# Design review: a nanobody against a dienelactone hydrolase domain

The target is a dienelactone hydrolase domain-containing protein from the Terrabacteria group.

Target sequence: MQHTAKVAVMGYCMGGALTVLAAVHVSELDAAVCWYGVPPEAAGDTSTIAIPFQGHFALNDAFFPIDQADALEAKLEAGNVTYECYRYEAQHAFGNENNDIYDPVATQQAWERSLAFLSTHLLANPTANP

Starting nanobody, numbered sequentially along the chain: QVQLVETGGGSVQAGDSLTLSCAASERTSSIDGMGWYRQVPGKEREPVAALVLLFDMTNYADSVEGRFTISRDNAKNTMYLRMSSLKPEDTAVYYCAALSPELGDDDYMYWGQGTQVTVSS

Folding the sequences together gives this model.
Amino acid sequence: MQHTAKVAVMGYCMGGALTVLAAVHVSELDAAVCWYGVPPEAAGDTSTIAIPFQGHFALNDAFFPIDQADALEAKLEAGNVTYECYRYEAQHAFGNENNDIYDPVATQQAWERSLAFLSTHLLANPTANP
Amino acid sequence: QVQLVETGGGSVQAGDSLTLSCAASERTSSIDGMGWYRQVPGKEREPVAALVLLFDMTNYADSVEGRFTISRDNAKNTMYLRMSSLKPEDTAVYYCAALSPELGDDDYMYWGQGTQVTVSS
């Protein structure tokens, strides 16, 4: 029996910003998870996102200041997008364990939320057994 | 690896201007972003300004917007922070930072050694 596998995209920093754009422009995706990246508004209208979206953003981010995440969330809300946005008392790239600014507590929270989100939205009929 | 060298710090009076420079190593073709942070003793480093190179975006902290200008000379891999209308509150050690996607799907943030800016009233 053939079943259709669901596909998600996940990315960090620049890859996070590109993940948001993929959610806008790539119709084949079923979910997106973004860590601390926000693309410019001109690159895509995030209110048109039609898949579940989860974002993880750093309050003290110089590269993607938190007001950009606030604007993104406002667009998601206006578009009635299924979304979760989380903010952490941390700096850009807080999830990279090789950085001096690595935040293990924030990273573990964001990772647990990412896995739970992906499990919820990628499993086709998770209750199909018994 | 990215090595960063800041220059241009010093002591000035309130209202003066100062320009900081940050030169990146010759491996800078892999730089995704460059920025400035500052730190007052006893406090965390706070963001000041940044360039996100993929999108050609510039970002500023609210406290410096309109007074500071970040720019880059692509030919020399050098970033500048032009600081005008300086206030005593701008007194801090200023750190250059760079993002590089060396390995994997996340960036490393590299730091310079810092340069002191002191603004007297």
């Amino acid at each position: 029996m053939q079943h259709t596998a669901k596909v998600a995209v996940m990315g960090y920093c620049m890859g996070g910003a590109l993940t948001v754009l993929a959610a806008v422009h790539v119709s084949e995706l079923d979910a997106a998870v973004c860590w601390y990246g926000v693309p410019p508004e001109a690159a895509g209208d995030t209110s048109t996102i039609a898949i579940p979206f989860q974002g993880h953003f750093a309050l003290n981010d110089a590269f993607f200041p938190i007001d950009q995440a606030d604007a993104l969330e406002a667009k998601l809300e206006a578009g009635n997008v299924t979304y979760e946005c989380y903010r952490y008392e941390a700096q850009h790239a807080f999830g990279n364990e090789n950085n001096d600014i690595y935040d293990p507590v924030a990273t573990q929270q964001a990772w647990e939320r990412s896995l739970a989100f992906l499990s919820t939205h990628l499993l086709a009929n998770p209750t199909a057994n018994p | 690896q990215v090595q960063l060298v800041e220059t241009g710090g010093g002591s000035v009076q309130a209202g003066d201007s100062l320009t900081l420079s940050c030169a990146a190593s010759e491996r800078t073709s892999s730089i995704d972003g460059m920025g400035w942070y500052r730190q007052v003793p006893g406090k965390e480093r706070e963001p000041v300004a940044a360039l996100v190179l993929l999108f050609d975006m510039t970002n500023y902290a609210d406290s410096v917007e309109g007074r500071f200008t970040i720019s880059r000379d692509n030919a020399k891999n050098t970033m500048y922070l032009r600081m005008s209308s300086l206030k005593p509150e701008d007194t801090a050690v200023y750190y250059c930072a760079a993002l590089s996607p060396e390995l994997g799907d996340d960036d490393y943030m590299y730091w310079g050694q810092g340069t002191q800016v002191t603004v007297s009233s």

All structures and outcomes here are predictions from a structural model, plausible but unconfirmed by experiment.

## 1. F55Y and D106T

In the starting nanobody, F55 in CDR2 rests against target A17, P39 and P40, while D106 in CDR3 contacts target Y12 and hydrogen-bonds to Y36. The variant carrying F55Y and D106T underperforms in silico, so the starting design remains the incumbent.

Y55 bonds to the target backbone at M14 and L18 but leaves P39, and T106 only grazes target N96. Either burying a hydroxyl or losing both target tyrosines could be responsible.

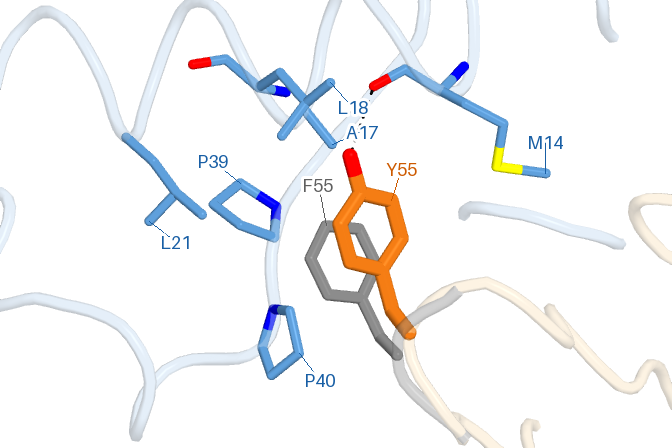
F55Y near target M14, A17, L18, P39 and P40, with the old side chain gray, the new one orange and target residues blue. Only one of the repeated predictions is pictured each time, with dashes for its possible hydrogen bonds; the text counts only contacts that most of the models share.

## 2. D105G

D105G removes a CDR3 side chain that lies against target Y12. This variant is predicted to bind better and becomes the incumbent.

G105 hardly reaches Y12, and some peripheral packing is lost, but binder E102 gains a hydrogen bond to target N96. Glycine may relax the loop or relieve it of a poorly paired charge.

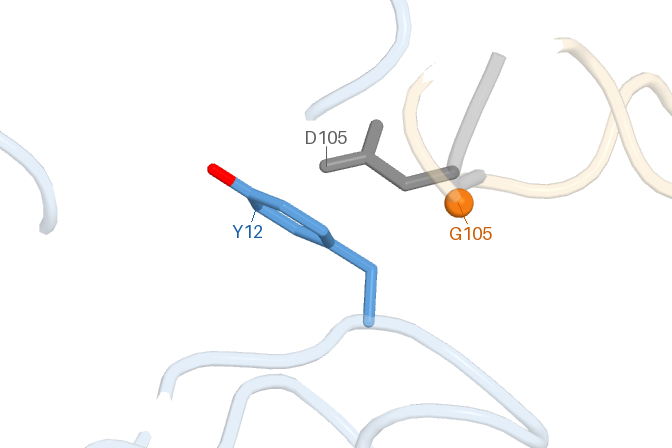
D105G beside target Y12.

## 3. F55Y and D106F

F55Y alters the ring that touches target A17, L21, P39 and P40, and D106F replaces the aspartate at target Y12 and Y36. Predicted binding is far worse, and both are dropped.

Y55 keeps its neighbors except L21. F106 meets target Y12, W35, G95 and N96 but loses Y36. A bulky ring unable to hydrogen-bond probably suits this spot poorly, though F55Y may share the blame.

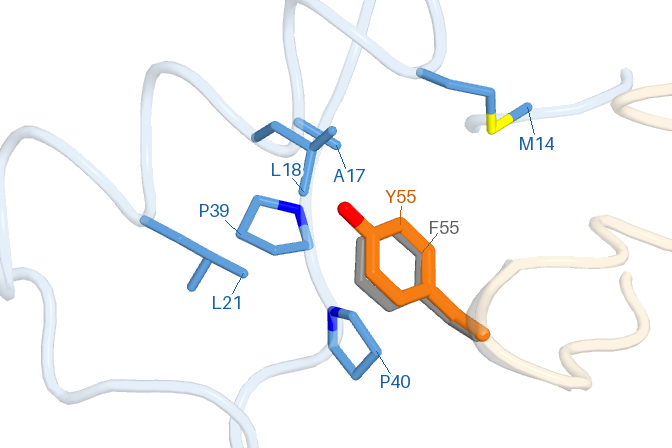
F55Y among target A17, L21, P39 and P40.

## 4. Y108Q

Y108Q puts an amide in place of a CDR3 ring that leans on target N98. The variant performs about the same in silico, and Y108 stays.

Q108 bonds to the backbone of N98. Elsewhere, framework contacts grow while binder F55 loses target P39. An aromatic ring seems unnecessary at position 108.

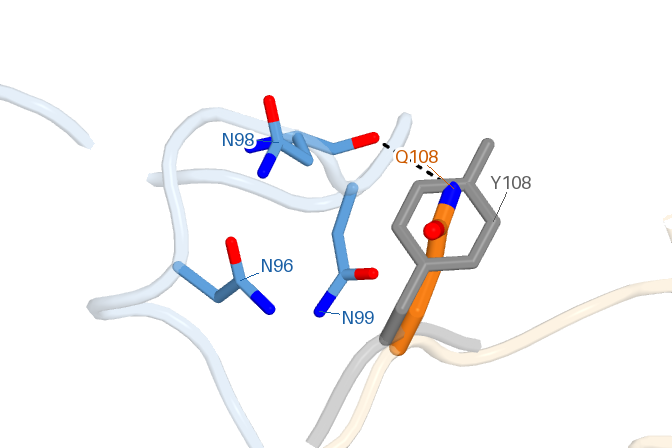
Y108Q with target N96, N98 and N99.

## 5. G35S and D106S

G35S adds a side chain where CDR1 only brushes target F63, and D106S shortens the residue contacting target Y12 and Y36. The pair underperforms the incumbent in silico and is set aside.

S35 now sits against F63, while S106 trades both tyrosines for target N96. The cost could come from crowding near F63 or from leaving Y36 without its partner.

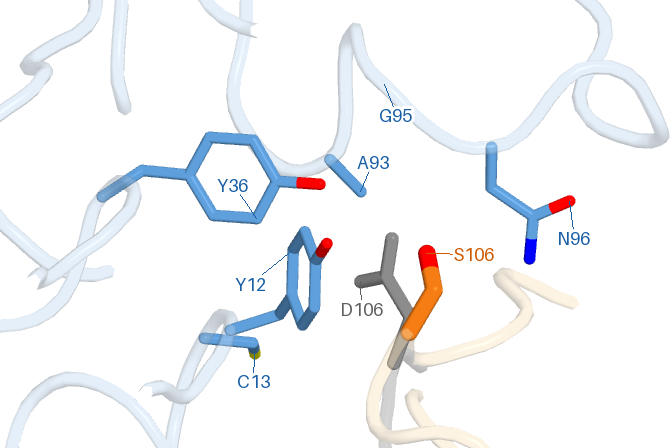
D106S with target Y12, Y36 and N96.

## 6. E102N and M109I

In CDR3, E102 hydrogen-bonds to target N96, and M109 touches target H92 while its backbone bonds to N99. With E102N and M109I, the design outperforms the incumbent in silico and replaces it.

N102 all but leaves N96, whose backbone now bonds to binder D106. I109 keeps its backbone bond and settles against target N99 and I101, while binder L54 and F55 reach target M14. The branched isoleucine may fit this loop more snugly, but the two substitutions cannot be credited separately.

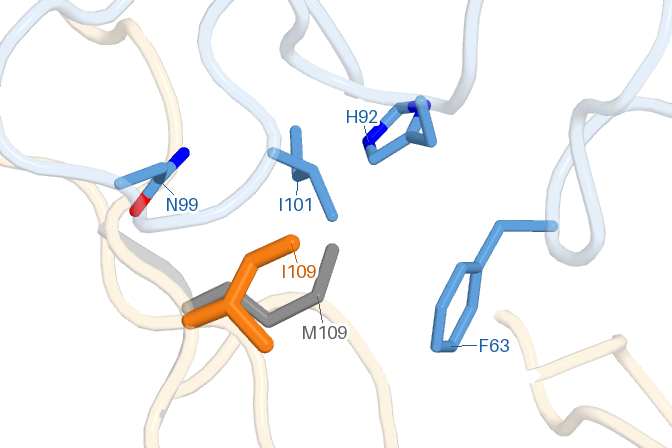
M109I with target F63, H92, N99 and I101.

## 7. M34L and D106G

M34L changes a CDR1 residue that scarcely meets target F63. D106G removes a side chain that touches target Y12 and bonds to Y36 and the N96 backbone. Predicted binding is essentially unchanged, and neither is adopted.

L34 remains peripheral. G106 bonds to N96 through its backbone, and the backbone of binder G105 takes over the bond to Y36. This replacement may explain why the aspartate can be spared here.

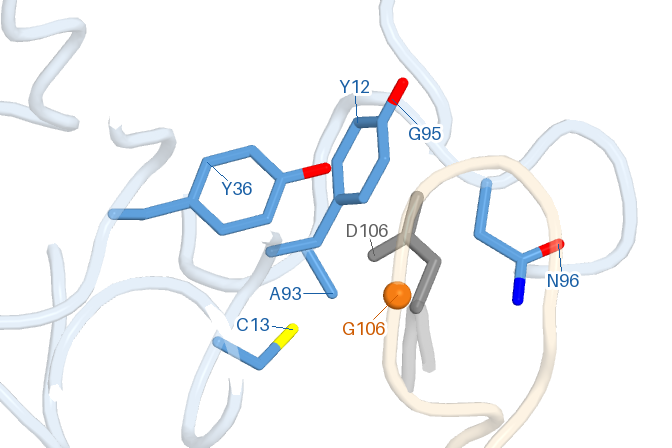
D106G with target Y12, Y36 and N96.

## 8. L51F

L51F enlarges a CDR2 residue that has only marginal contact with target F63. The variant is predicted to bind worse, so leucine is retained.

F51 is just as marginal. The framework gains contacts with target N60, D61 and A62, while binder F55 loses target M14. These shifts do not clearly explain the result; the ring may disturb the nanobody's own packing.

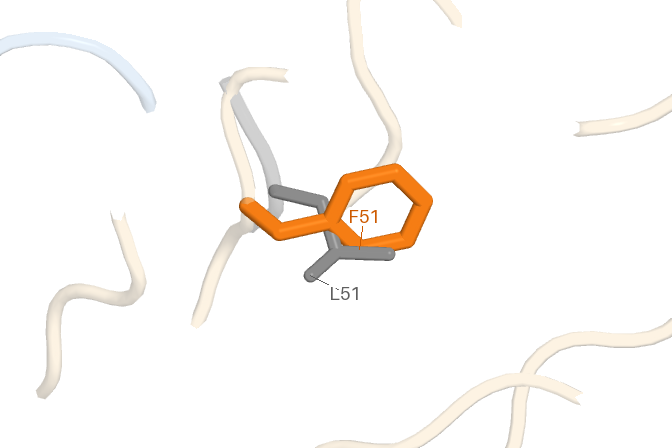
L51F, with no target residue close enough to be drawn.

## 9. G33E and G105S

G33E and G105S add side chains to two glycines, one in CDR1 skimming target F63 and one in CDR3 skimming target Y12 and C13. In silico the variant underperforms, and the incumbent stands.

S105 makes little contact. E33 lodges against target F63 and bonds to H92 and the M14 backbone, but binder L99 and D107 lose H92, and D107 also loses target N99. The glutamate seems to displace interactions worth more than its own, although serine could also restrict CDR3.

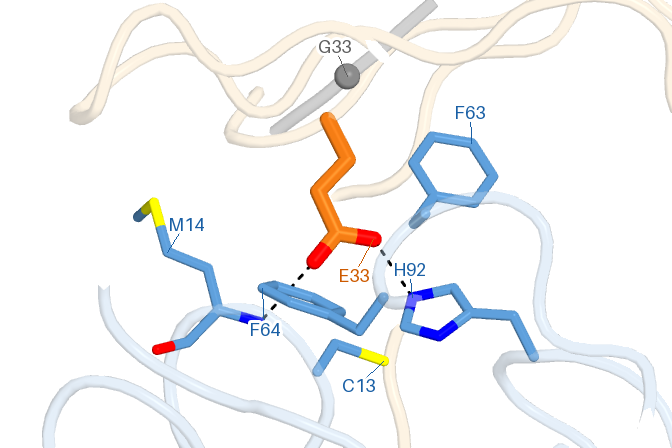
G33E among target M14, F63 and H92.

## 10. L54S and D106E

L54S makes a CDR2 contact with target M14 smaller and polar, and D106E lengthens the acid at target Y12, Y36 and N96. The result is roughly level with the incumbent in silico and is not carried forward.

S54 still touches M14. E106 preserves the aspartate's hydrogen bonds and also reaches target G95. Both positions appear tolerant when their contacts survive, unless opposing effects cancel.

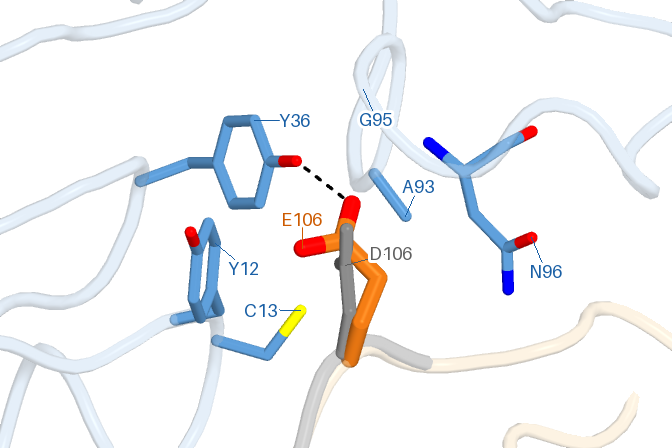
D106E with target Y12, Y36, G95 and N96.

## 11. A50S and D107F

A50 in CDR2 lies against target A62 and F63. D107 in CDR3 touches target C13 and bonds to H92, while its backbone bonds to N96 and N99. Together, A50S and D107F underperform by a wide margin in silico and are discarded.

S50 bonds to the A62 backbone. F107 keeps its backbone bonds but loses H92 and extends to target Y12 and M14, while binder D106 loses its bond to N96. The ring may be too large, or the hydroxyl may be unwelcome beside F63.

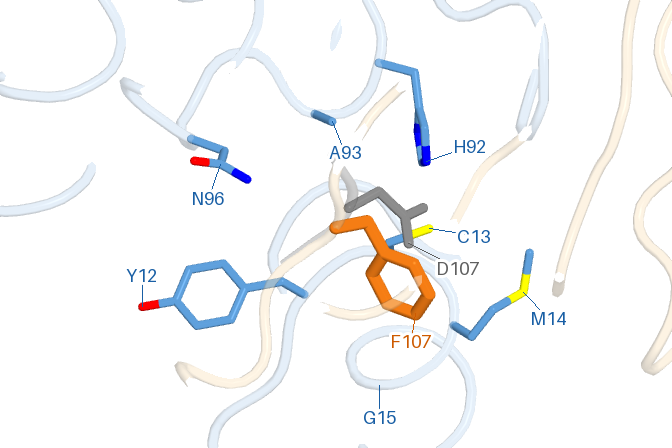
D107F among target Y12, C13, M14 and H92.

## 12. G33Q and D106G

G33Q introduces an amide where glycine grazes target F63, and D106G strips away the side chain at target Y12, Y36 and N96. This combination is predicted to bind worse and is not kept.

G106 retains only a backbone bond to N96. Q33 contacts F63 and bonds to target H92, which binder L99 and D107 again lose. Since variant 7 tolerates D106G, suspicion falls on G33Q, although the replacement bond to Y36 is also absent here.

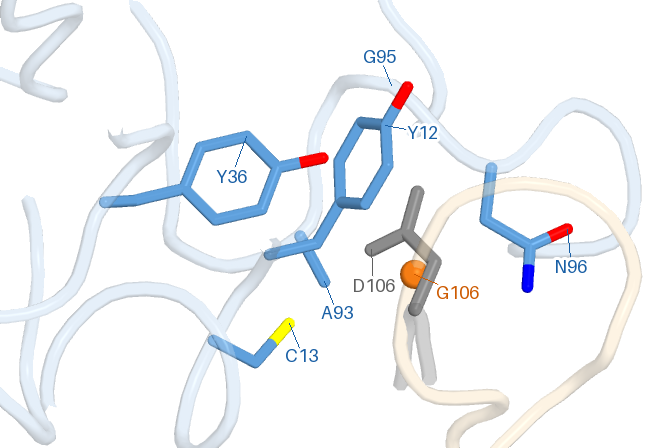
D106G near target Y12, Y36, G95 and N96.

## 13. G33W

G33W alone places the largest side chain at the glycine bordering target F63. The variant is predicted to bind far worse, and glycine stays.

The model cannot place this nanobody reliably on the target, so there are no new contacts to interpret. Lack of room at position 33 would fit the glutamate, glutamine and tryptophan results alike.

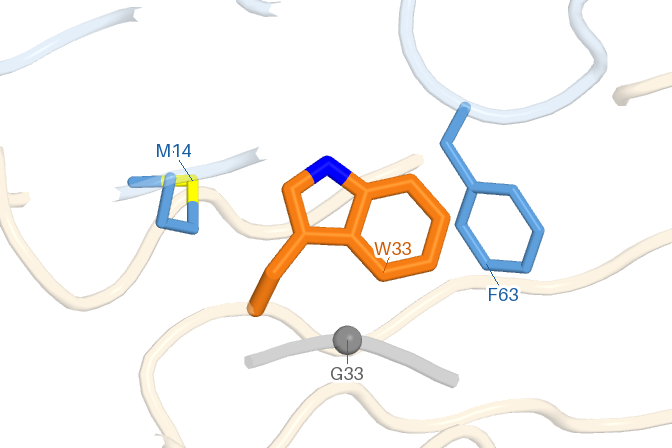
G33W with target M14 and F63.

## 14. M57R and Y108D

M57R and Y108D put charges where CDR2 rests on target P40 and CDR3 on target N98. The variant outperforms in silico and becomes the incumbent.

R57 hydrogen-bonds to target Q68 and the V38 backbone, and D108 to target N96 and N98. Binder F55 loses target L21, and D106 loses its bond to N96. Pairing charged groups with the target's amides plausibly outweighs those losses, though neither substitution is tested alone.

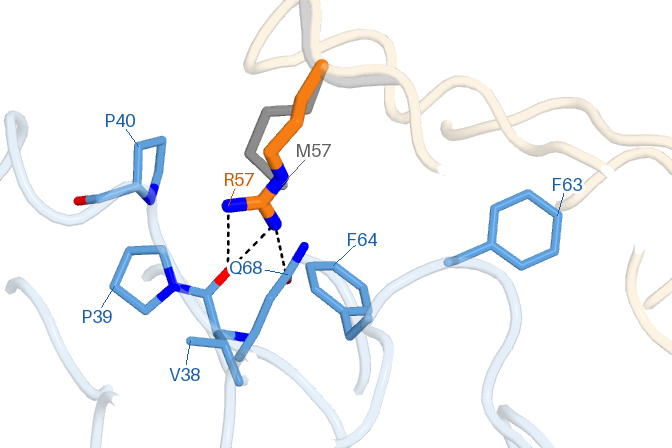
M57R with target V38, P40 and Q68.

## 15. D107V

D107V swaps in a compact hydrophobic residue for the acid that touches target C13 and bonds to H92. The variant is predicted to bind about as well as the incumbent, which keeps D107.

V107 holds C13 and the backbone bonds to target N96 and N99. The H92 bond disappears, as does the bond from binder D108 to target N98. Size and backbone placement seem to matter more than charge at position 107.

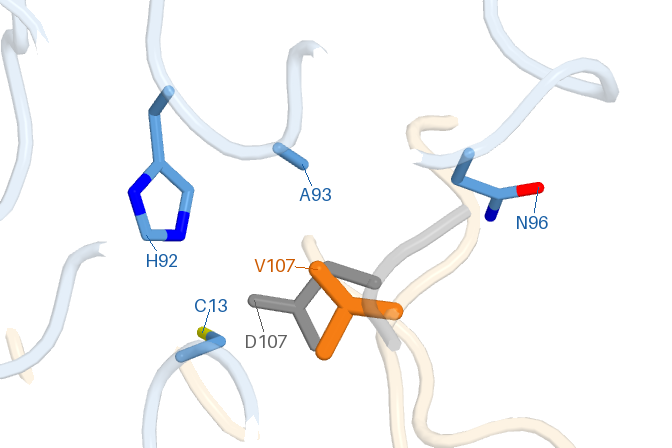
D107V with target C13, H92 and N96.

## 16. G35R

G35R puts a long, charged side chain on a CDR1 glycine that hardly touches target F63. It underperforms heavily in silico, leaving the incumbent in place.

R35 presses on target A62 and F63, while binder Y37 loses F63, A50 loses A62, and W111 loses its bond to target D100. Arginine probably wedges apart surfaces that already fit.

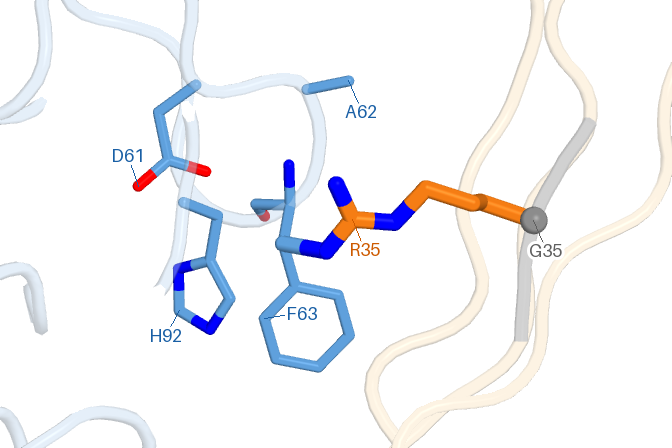
G35R among target D61, A62, F63 and H92.

## What the target wants from a binder

The best design is variant 14, which carries M57R, E102N, D105G, Y108D and M109I and is predicted to bind far better than the start.

Final sequence: QVQLVETGGGSVQAGDSLTLSCAASERTSSIDGMGWYRQVPGKEREPVAALVLLFDRTNYADSVEGRFTISRDNAKNTMYLRMSSLKPEDTAVYYCAALSPNLGGDDDIYWGQGTQVTVSS

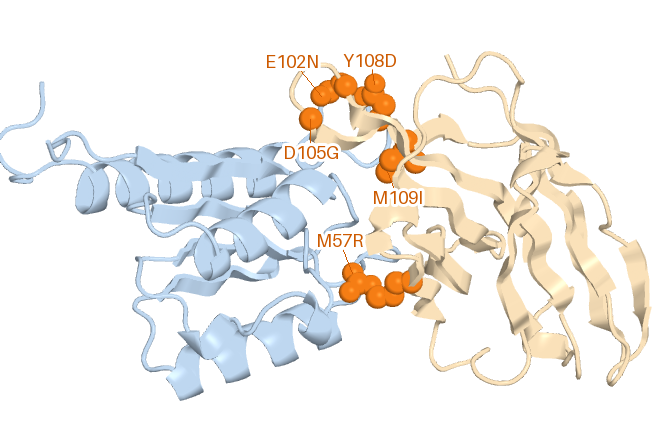
The final complex, with the target pale blue, the binder pale orange and side chains that differ from the start as orange spheres.

The predictions favor a largely hydrophobic surface around target F63, formed by binder Y37, A50, V52 and L99, with F55 covering target M14, A17, P39 and P40. Alongside it, they favor hydrogen-bonding side chains, with binder R57 and N59 engaging target Q68 and nearby backbone.

In CDR3, they favor glycine at 105, the only improvement isolated by a single substitution. Target Y36 appears to want a hydrogen-bond partner, either an acid at binder 106 or the adjacent backbone. A compact residue at 107, a polar one at 108 and isoleucine at 109 suit the target loop from N96 to I101. The support for N102, I109, R57 and D108 comes only from paired substitutions.

The predictions disfavor bulk at binder G33, G35 and L51. Less certainly, they also disfavor phenylalanine at 106 or 107 and tyrosine at 55. Added contacts count for little here when they push established ones aside.